# Shaping a nanobody against a PilT protein-like protein

A lysine in a loop, just past a proline and a glutamate, marks this site on the PilT protein-like protein from Methanospirillum. All structures and binding outcomes here are computed predictions, not experimental findings.

Target: MYLLDTNILLELLLQREHASVVIQILQAPDINCSISDFSFHSIGLFLFNKNKKDLYLRFAKDMFKPGGLRILSLLPEYLPELARASDSYGLDFDDAYQYALAKSQNLTLLSYDNDFNKTPEKRVTPEDILDSS

Starting nanobody: QVKLEESGGGLVQAGGSLRLSCAASGSTFSIVSMGWFRQAPGKEREFVADIRARDGSTYYADSVKGRFTIYRDNYKNTVYLQMNSLKPEDTAVYYCNAKTKSSPNPYWGQGTQVTVSS

In silico complex, binder last:
Amino acid sequence: MYLLDTNILLELLLQREHASVVIQILQAPDINCSISDFSFHSIGLFLFNKNKKDLYLRFAKDMFKPGGLRILSLLPEYLPELARASDSYGLDFDDAYQYALAKSQNLTLLSYDNDFNKTPEKRVTPEDILDSS
Amino acid sequence: QVKLEESGGGLVQAGGSLRLSCAASGSTFSIVSMGWFRQAPGKEREFVADIRARDGSTYYADSVKGRFTIYRDNYKNTVYLQMNSLKPEDTAVYYCNAKTKSSPNPYWGQGTQVTVSS
């Protein structure tokens, strides 16, 4: 099971270079993906500021169907882990939030961000998942 | 299964140098990166350095940049940490770490003590 970093979904929504690989991951029946509530809200803020609220509504409708993405929240009792990861691994708040959530739920981070090379647990890219099949 | 064996720790004066080694054995083809973490008494284990297997890219904690160098041998089964300009603040148990394609959880060595005296 995987936790998608915010920028993975932005690759798809903005039709960037990695959009097709992200689509393959999201469509694979044996790959279970989640996003954080932080990522879901961040995408909303970004799209709203770009006057693309219709795209955000379509994203929400299309991605959270049965068998699709799930939204996960970091409970307050896990905030010490967020703070520890920031201090121990040098992660900013956004990255430390994603790390702490993934750790609390025993999820693997799916991200292109090299800052996650600083954590003990591995981080994978969409290509890493597809190559392992 | 990956097994990690560290060596090279010891006692050194401030300003001195040490080189740590970590030899990996077992399913080493699955290793995607190797690195070092350290734990000082009363503190949490913290990141020091990491090197990726595929392209040799390196990453460092800000506290060690310019003083520590991580590198690997030509066969990529042994990783080294060259530690120069050592400070008393570098005193810790240093743990080798390996990340693999085959497991979500990292592999750890048993640790090697580094003590920097003033």

That lysine is target Lys122, met by the nanobody's CDR3 loop. Numbering runs sequentially along each chain. Each step makes substitutions in the parent, the best binder so far.

## Arg52Ser + Thr100Ser

If built, would Arg52Ser + Thr100Ser outbind the parent? Probably not; they are predicted to be even, so the parent stays. In CDR2, Ser52 removes a positive charge near target Arg123 but finds no lasting contact. Position 100 loses its backbone hydrogen bond to target Lys122. Relief and loss may cancel.

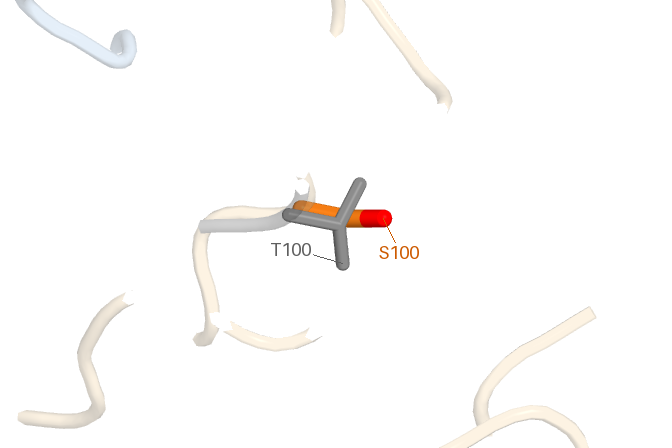
Thr100Ser, old side chain gray and new orange, with no target residue (blue in other close-ups) near enough to draw. The close-ups each come from a single predicted structure, whose polar contacts are dashed; the text goes by what most predictions agree on, which may be fewer bonds.

## Lys99Asp

Is Lys99Asp expected to bind worse? Yes, far worse. Binder Lys99 hydrogen-bonds to the backbone of target Asn117 and Thr119 and lies against Pro120, Glu121 and Lys122. The variant cannot be placed reliably, perhaps because its carboxylate repels Glu121 and nearby backbone oxygens.

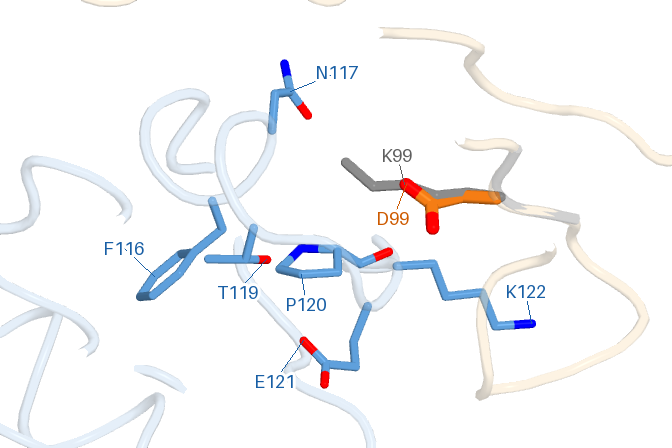
Lys99Asp overlaid on the parent's pose, beside target Asn117, Thr119 and Glu121.

## Lys99Met + Ser103Tyr + Pro104Thr

With Lys99Met + Ser103Tyr + Pro104Thr, would the modelled complex be more or less stable? Much less, with no dependable arrangement. Methionine cannot make lysine's side-chain hydrogen bonds, tyrosine enlarges a residue whose backbone bonds to target Lys122, and threonine may loosen CDR3. Their effects cannot be separated.

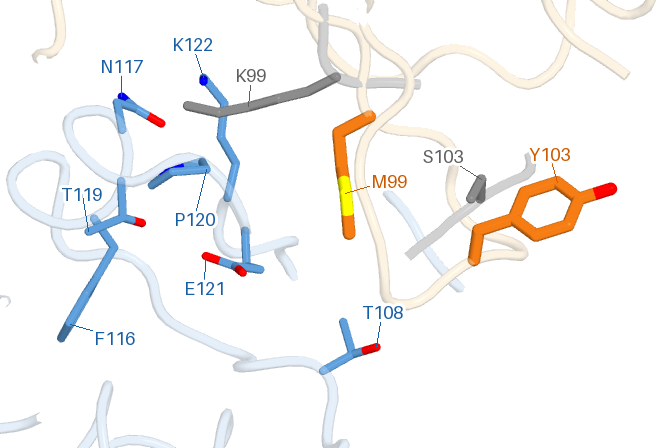
Lys99Met and Ser103Tyr with target Thr108, Asn117 and Lys122.

## Tyr59His

Would Tyr59His beat the parent? Probably not; it is predicted to fall far short. In CDR2, Tyr59 rests against target Asn114 and Asn117, and with histidine the binder's placement becomes uncertain. The smaller, more polar ring may cover those amides poorly.

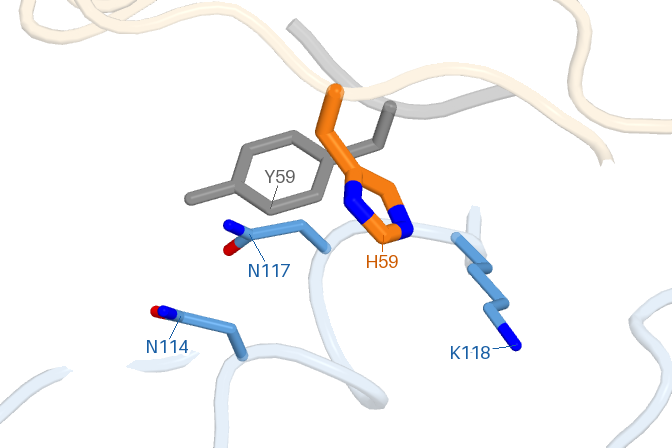
Tyr59His with target Asn114, Asn117 and Lys118.

## Pro104Ala + Pro106Tyr

Is Pro104Ala + Pro106Tyr predicted to weaken binding? Yes, greatly, and no convincing complex emerges. Binder Pro106 sits against target Pro120 and Glu121, while Pro104 only grazes the surface. Removing both prolines may cost CDR3 its shape, or tyrosine may not fit.

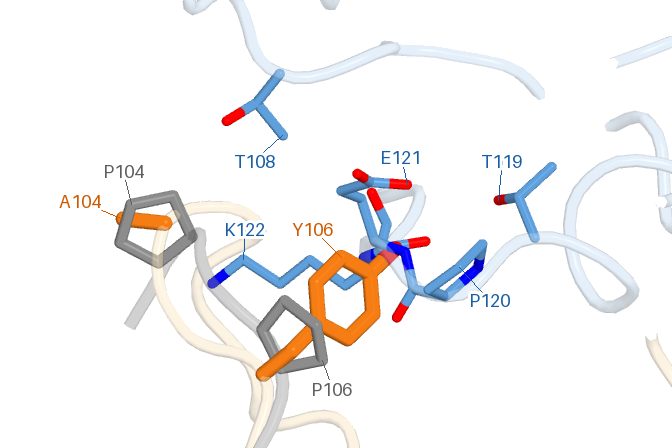
Pro104Ala and Pro106Tyr overlaid on the parent's pose, near target Thr108, Pro120 and Glu121.

## Asp50Glu + Lys99Arg + Pro106Val

Would Asp50Glu + Lys99Arg + Pro106Val make the computed complex more or less stable? Far less, with no reliable placement, so the starting design remains the parent. Charges are conserved, but two side chains lengthen near target Asn117, and the proline against target Pro120 disappears. Crowding is one possible cause.

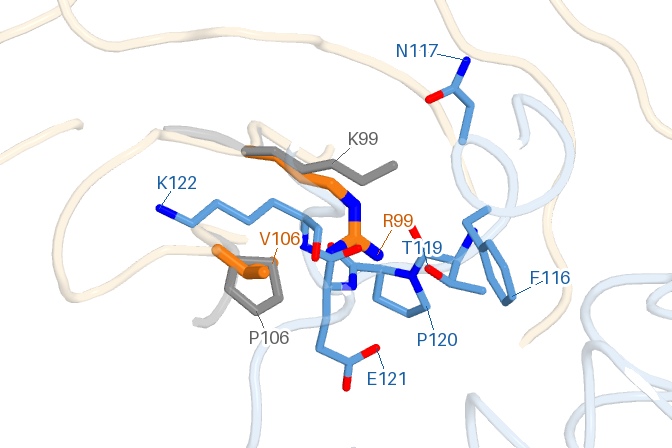
Lys99Arg and Pro106Val overlaid on the parent's pose, beside target Asn117 and Pro120.

## Lys99Ala

Assuming Lys99Ala were built, would it outbind the parent? Most likely, the prediction says, and it becomes the parent. Alanine gives up lysine's hydrogen bonds and touches only target Lys122. The nanobody shifts: its Val32 reaches target Val124 and Asp128, and its Glu44 hydrogen-bonds to target Ser88, while some framework packing on target Arg84, Ser88 and Tyr89 goes. A compact, uncharged residue apparently permits better seating.

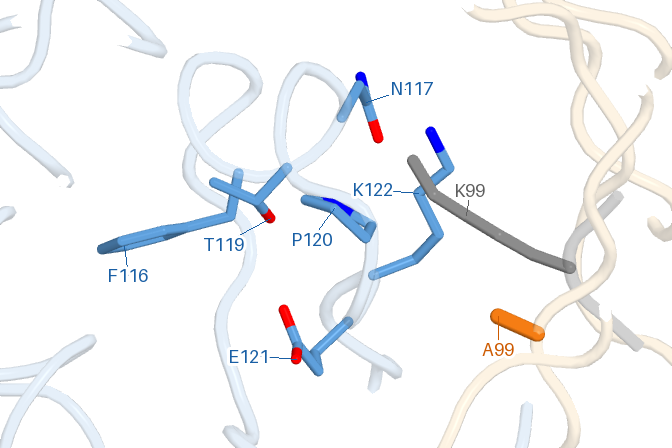
Lys99Ala with target Asn117, Thr119 and Lys122.

## Tyr59Met + Ser103Ile

Is Tyr59Met + Ser103Ile expected to bind worse? Yes, much worse, without a trustworthy pose. The parent's Tyr59 now hydrogen-bonds to target Asn114, whereas its Ser103 merely brushes target Thr108. Losing the ring and hydroxyl is the likelier cause, given the histidine result.

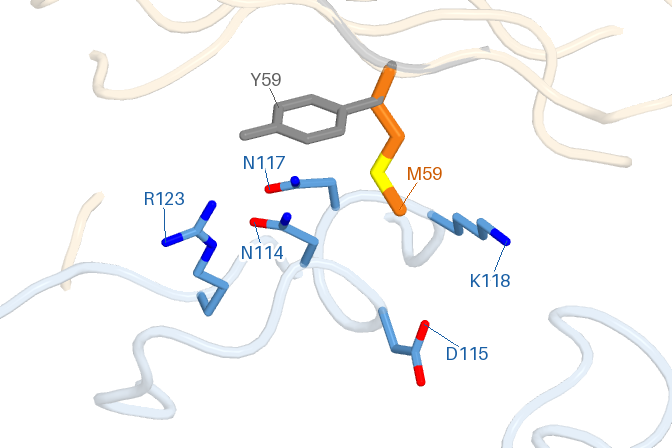
Tyr59Met overlaid on the parent's pose, beside target Asn114 and Asn117.

## Val32Leu + Tyr59Asp + Lys101Arg

If Val32Leu + Tyr59Asp + Lys101Arg went in, would predicted stability rise or fall? The complex becomes far less stable. Leu32 keeps valine's partners, but Asp59 scarcely reaches the two target asparagines. Arg101 loses lysine's hydrogen bonds to target Tyr2, Asp128 and Asp131, and bonds to target Ser88 and Arg123 vanish elsewhere. Several losses probably add up.

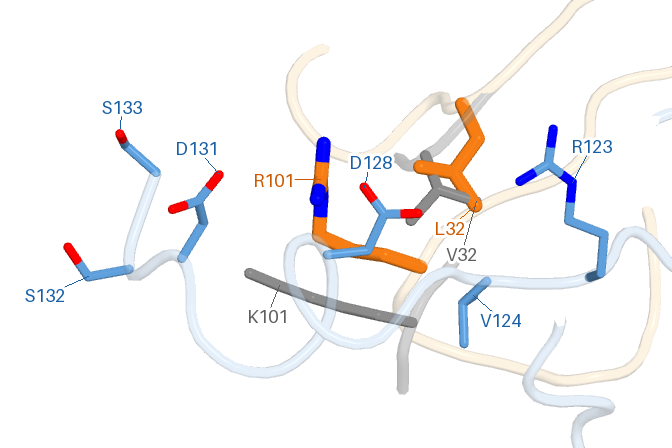
Val32Leu and Lys101Arg with target Val124, Asp128 and Asp131.

## Asn97His

Would Asn97His bind better than the parent? Probably not; they are modelled as about even, and the parent stays. Histidine keeps the hydrogen bond to target Pro120's backbone and adds packing against Pro120 and Lys122. Binder Pro106 loses its packing with target Glu121, possibly offsetting that gain.

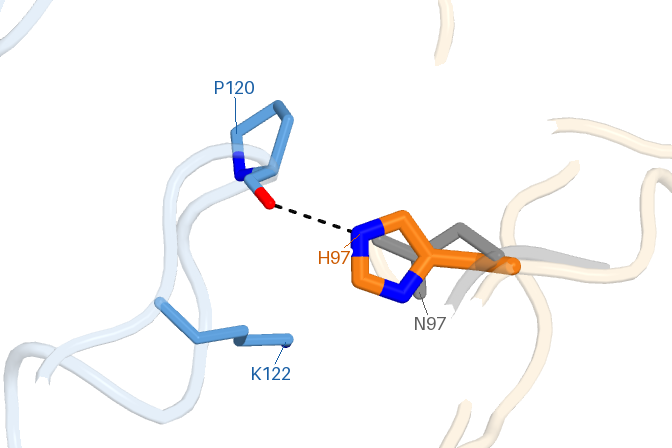
Asn97His with target Pro120 and Lys122.

## Pro104Asp

Is Pro104Asp predicted to bind worse? Yes, by a wide margin. Binder Pro104 now nestles against target Asn106 and Leu107, while aspartate only skims Asn106. A flexible, charged residue seems a poor replacement for the rigid nonpolar ring.

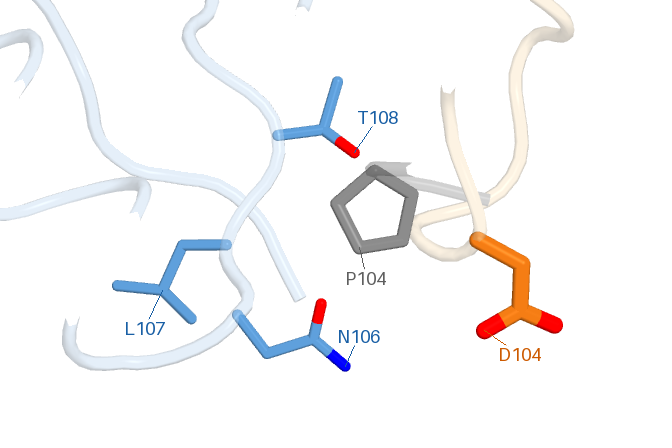
Pro104Asp with target Asn106, Leu107 and Thr108.

## Arg54Ser + Lys101Met + Pro104Asn

With Arg54Ser + Lys101Met + Pro104Asn, would the modelled complex be more or less stable? Less stable, so the parent stays. Ser54 loses arginine's contact with target Glu127. Met101 trades hydrogen bonds for packing against target Asp128, Ile129 and Ser132. Asn104 keeps proline's partners and adds a hydrogen bond to target Asn106. The gains apparently fail to cover the losses.

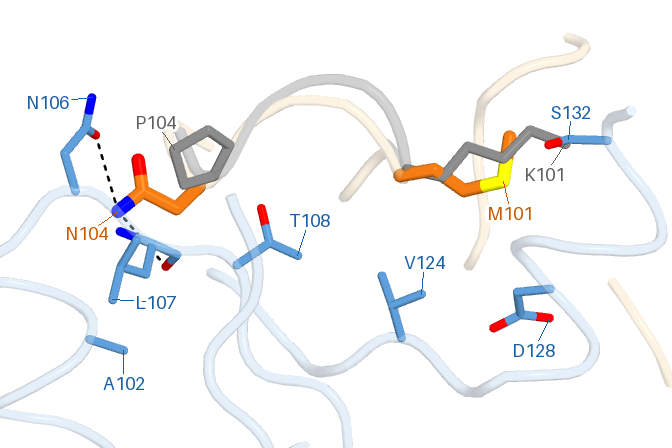
Lys101Met and Pro104Asn with target Asn106, Leu107, Asp128 and Ser132.

## Asn97His + Ala99Ile

If built, would Asn97His + Ala99Ile beat the parent? Most likely; predicted binding improves, and both carry forward. Both side chains lie against target Lys122, and His97 retains the bond to target Pro120. Binder Phe37 gains contact with target Lys118, although a bond to target Asp128 and packing with Glu121 go. Since His97 alone is neutral, isoleucine appears decisive, perhaps by covering more of Lys122's hydrocarbon stem, with or without histidine's help.

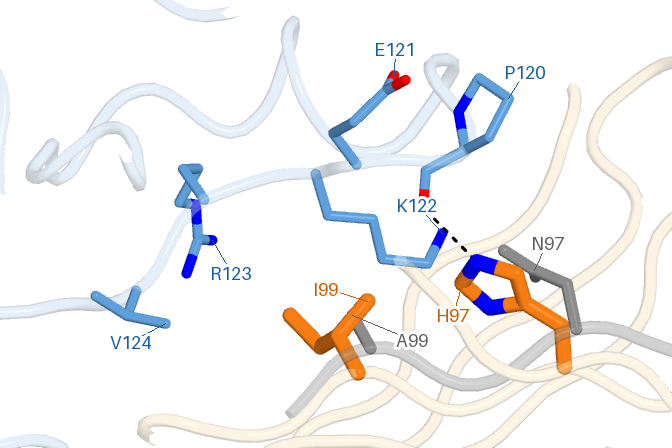
Asn97His and Ala99Ile with target Pro120, Lys122 and Val124.

## Ser33Ala + Ser103Asp

Is Ser33Ala + Ser103Asp expected to bind worse? Yes, far worse. Before and after, these positions only graze target Lys122 and Thr108, respectively. Binder Asn105 gains a hydrogen bond to target Asn106, while binder Phe37 leaves target Lys118. These contacts do not explain so large a drop.

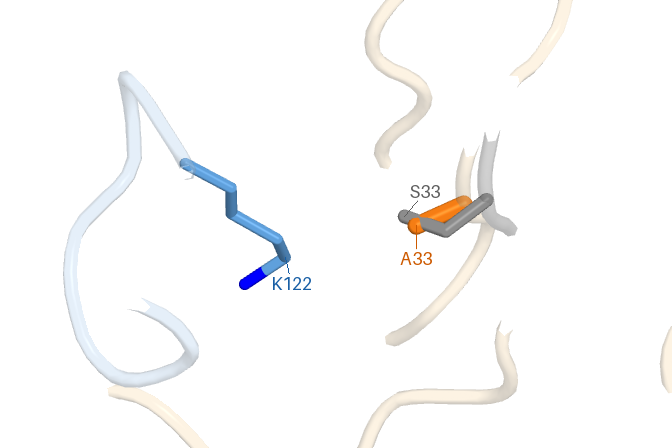
Ser33Ala with target Lys122.

## Ser33Ala + Lys101Val

Would Ser33Ala + Lys101Val leave the computed complex more or less stable? Much less, so the parent stays. Val101 keeps its backbone bond to target Tyr2 and exchanges the bond to target Asp131 for packing against Ile129 and Ser132. Binder Ala33 remains marginal, yet the Phe37 contact with target Lys118 and the His97 bond to target Pro120 disappear, suggesting an indirect disturbance.

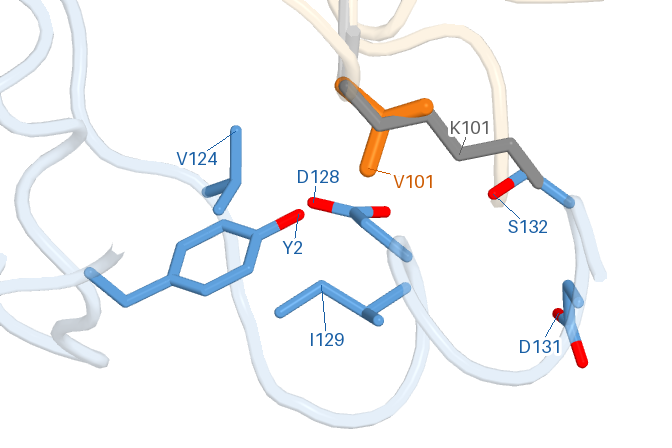
Lys101Val with target Tyr2, Ile129, Asp131 and Ser132.

## Phe29Ser + Lys101Val + Asn105Arg

Assuming Phe29Ser + Lys101Val + Asn105Arg were built, would it outbind the parent? The prediction says yes, and all three are kept. Val101 again meets target Tyr2, Ile129 and Ser132, now without losses elsewhere. Ser29 and Arg105 give up faint contacts with target Ser133 and Asn106. Valine's nonpolar packing may help, though its effect is not isolated. Its presence here casts suspicion on Ser33Ala in the preceding step.

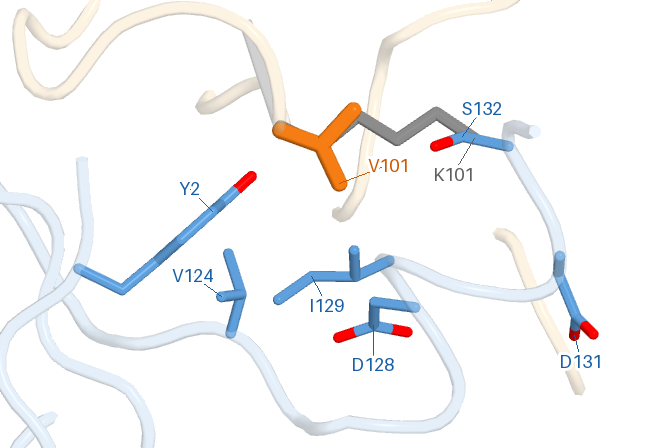
Lys101Val with target Tyr2, Val124, Ile129 and Ser132.

## What the predictions favor

The best design carries Phe29Ser + Asn97His + Lys99Ile + Lys101Val + Asn105Arg and is predicted to bind far better than the start.

Its sequence: QVKLEESGGGLVQAGGSLRLSCAASGSTSSIVSMGWFRQAPGKEREFVADIRARDGSTYYADSVKGRFTIYRDNYKNTVYLQMNSLKPEDTAVYYCHAITVSSPRPYWGQGTQVTVSS

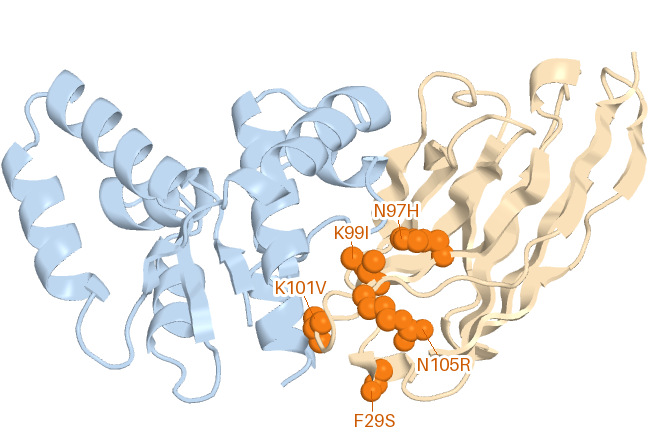
The whole final complex, target pale blue and binder pale orange, with substituted side chains as orange spheres.

The predictions favor close packing around target Pro120 and Lys122. Binder position 99 prefers alanine or, alongside His97, isoleucine. Position 97 supplies a hydrogen bond to the target backbone, while binder Phe37, Phe47, Pro106 and Trp108 line target Asn117 through Pro120.

Around this core, the favored binder keeps aromatic Tyr59 against target Asn114 and Asn117, rigid Pro104 against target Asn106, and valines 32 and 101 against target Val124 and Ile129. Its Asp50, Arg52 and Arg54 form salt bridges with target Lys122, Asp128 and Asp131, respectively.

The predictions disfavor aspartate at binder positions 99 and 104, and every tested variant lacking Tyr59. Replacing binder Ser33 or Pro106 also looks risky, although that evidence comes only from combined substitutions.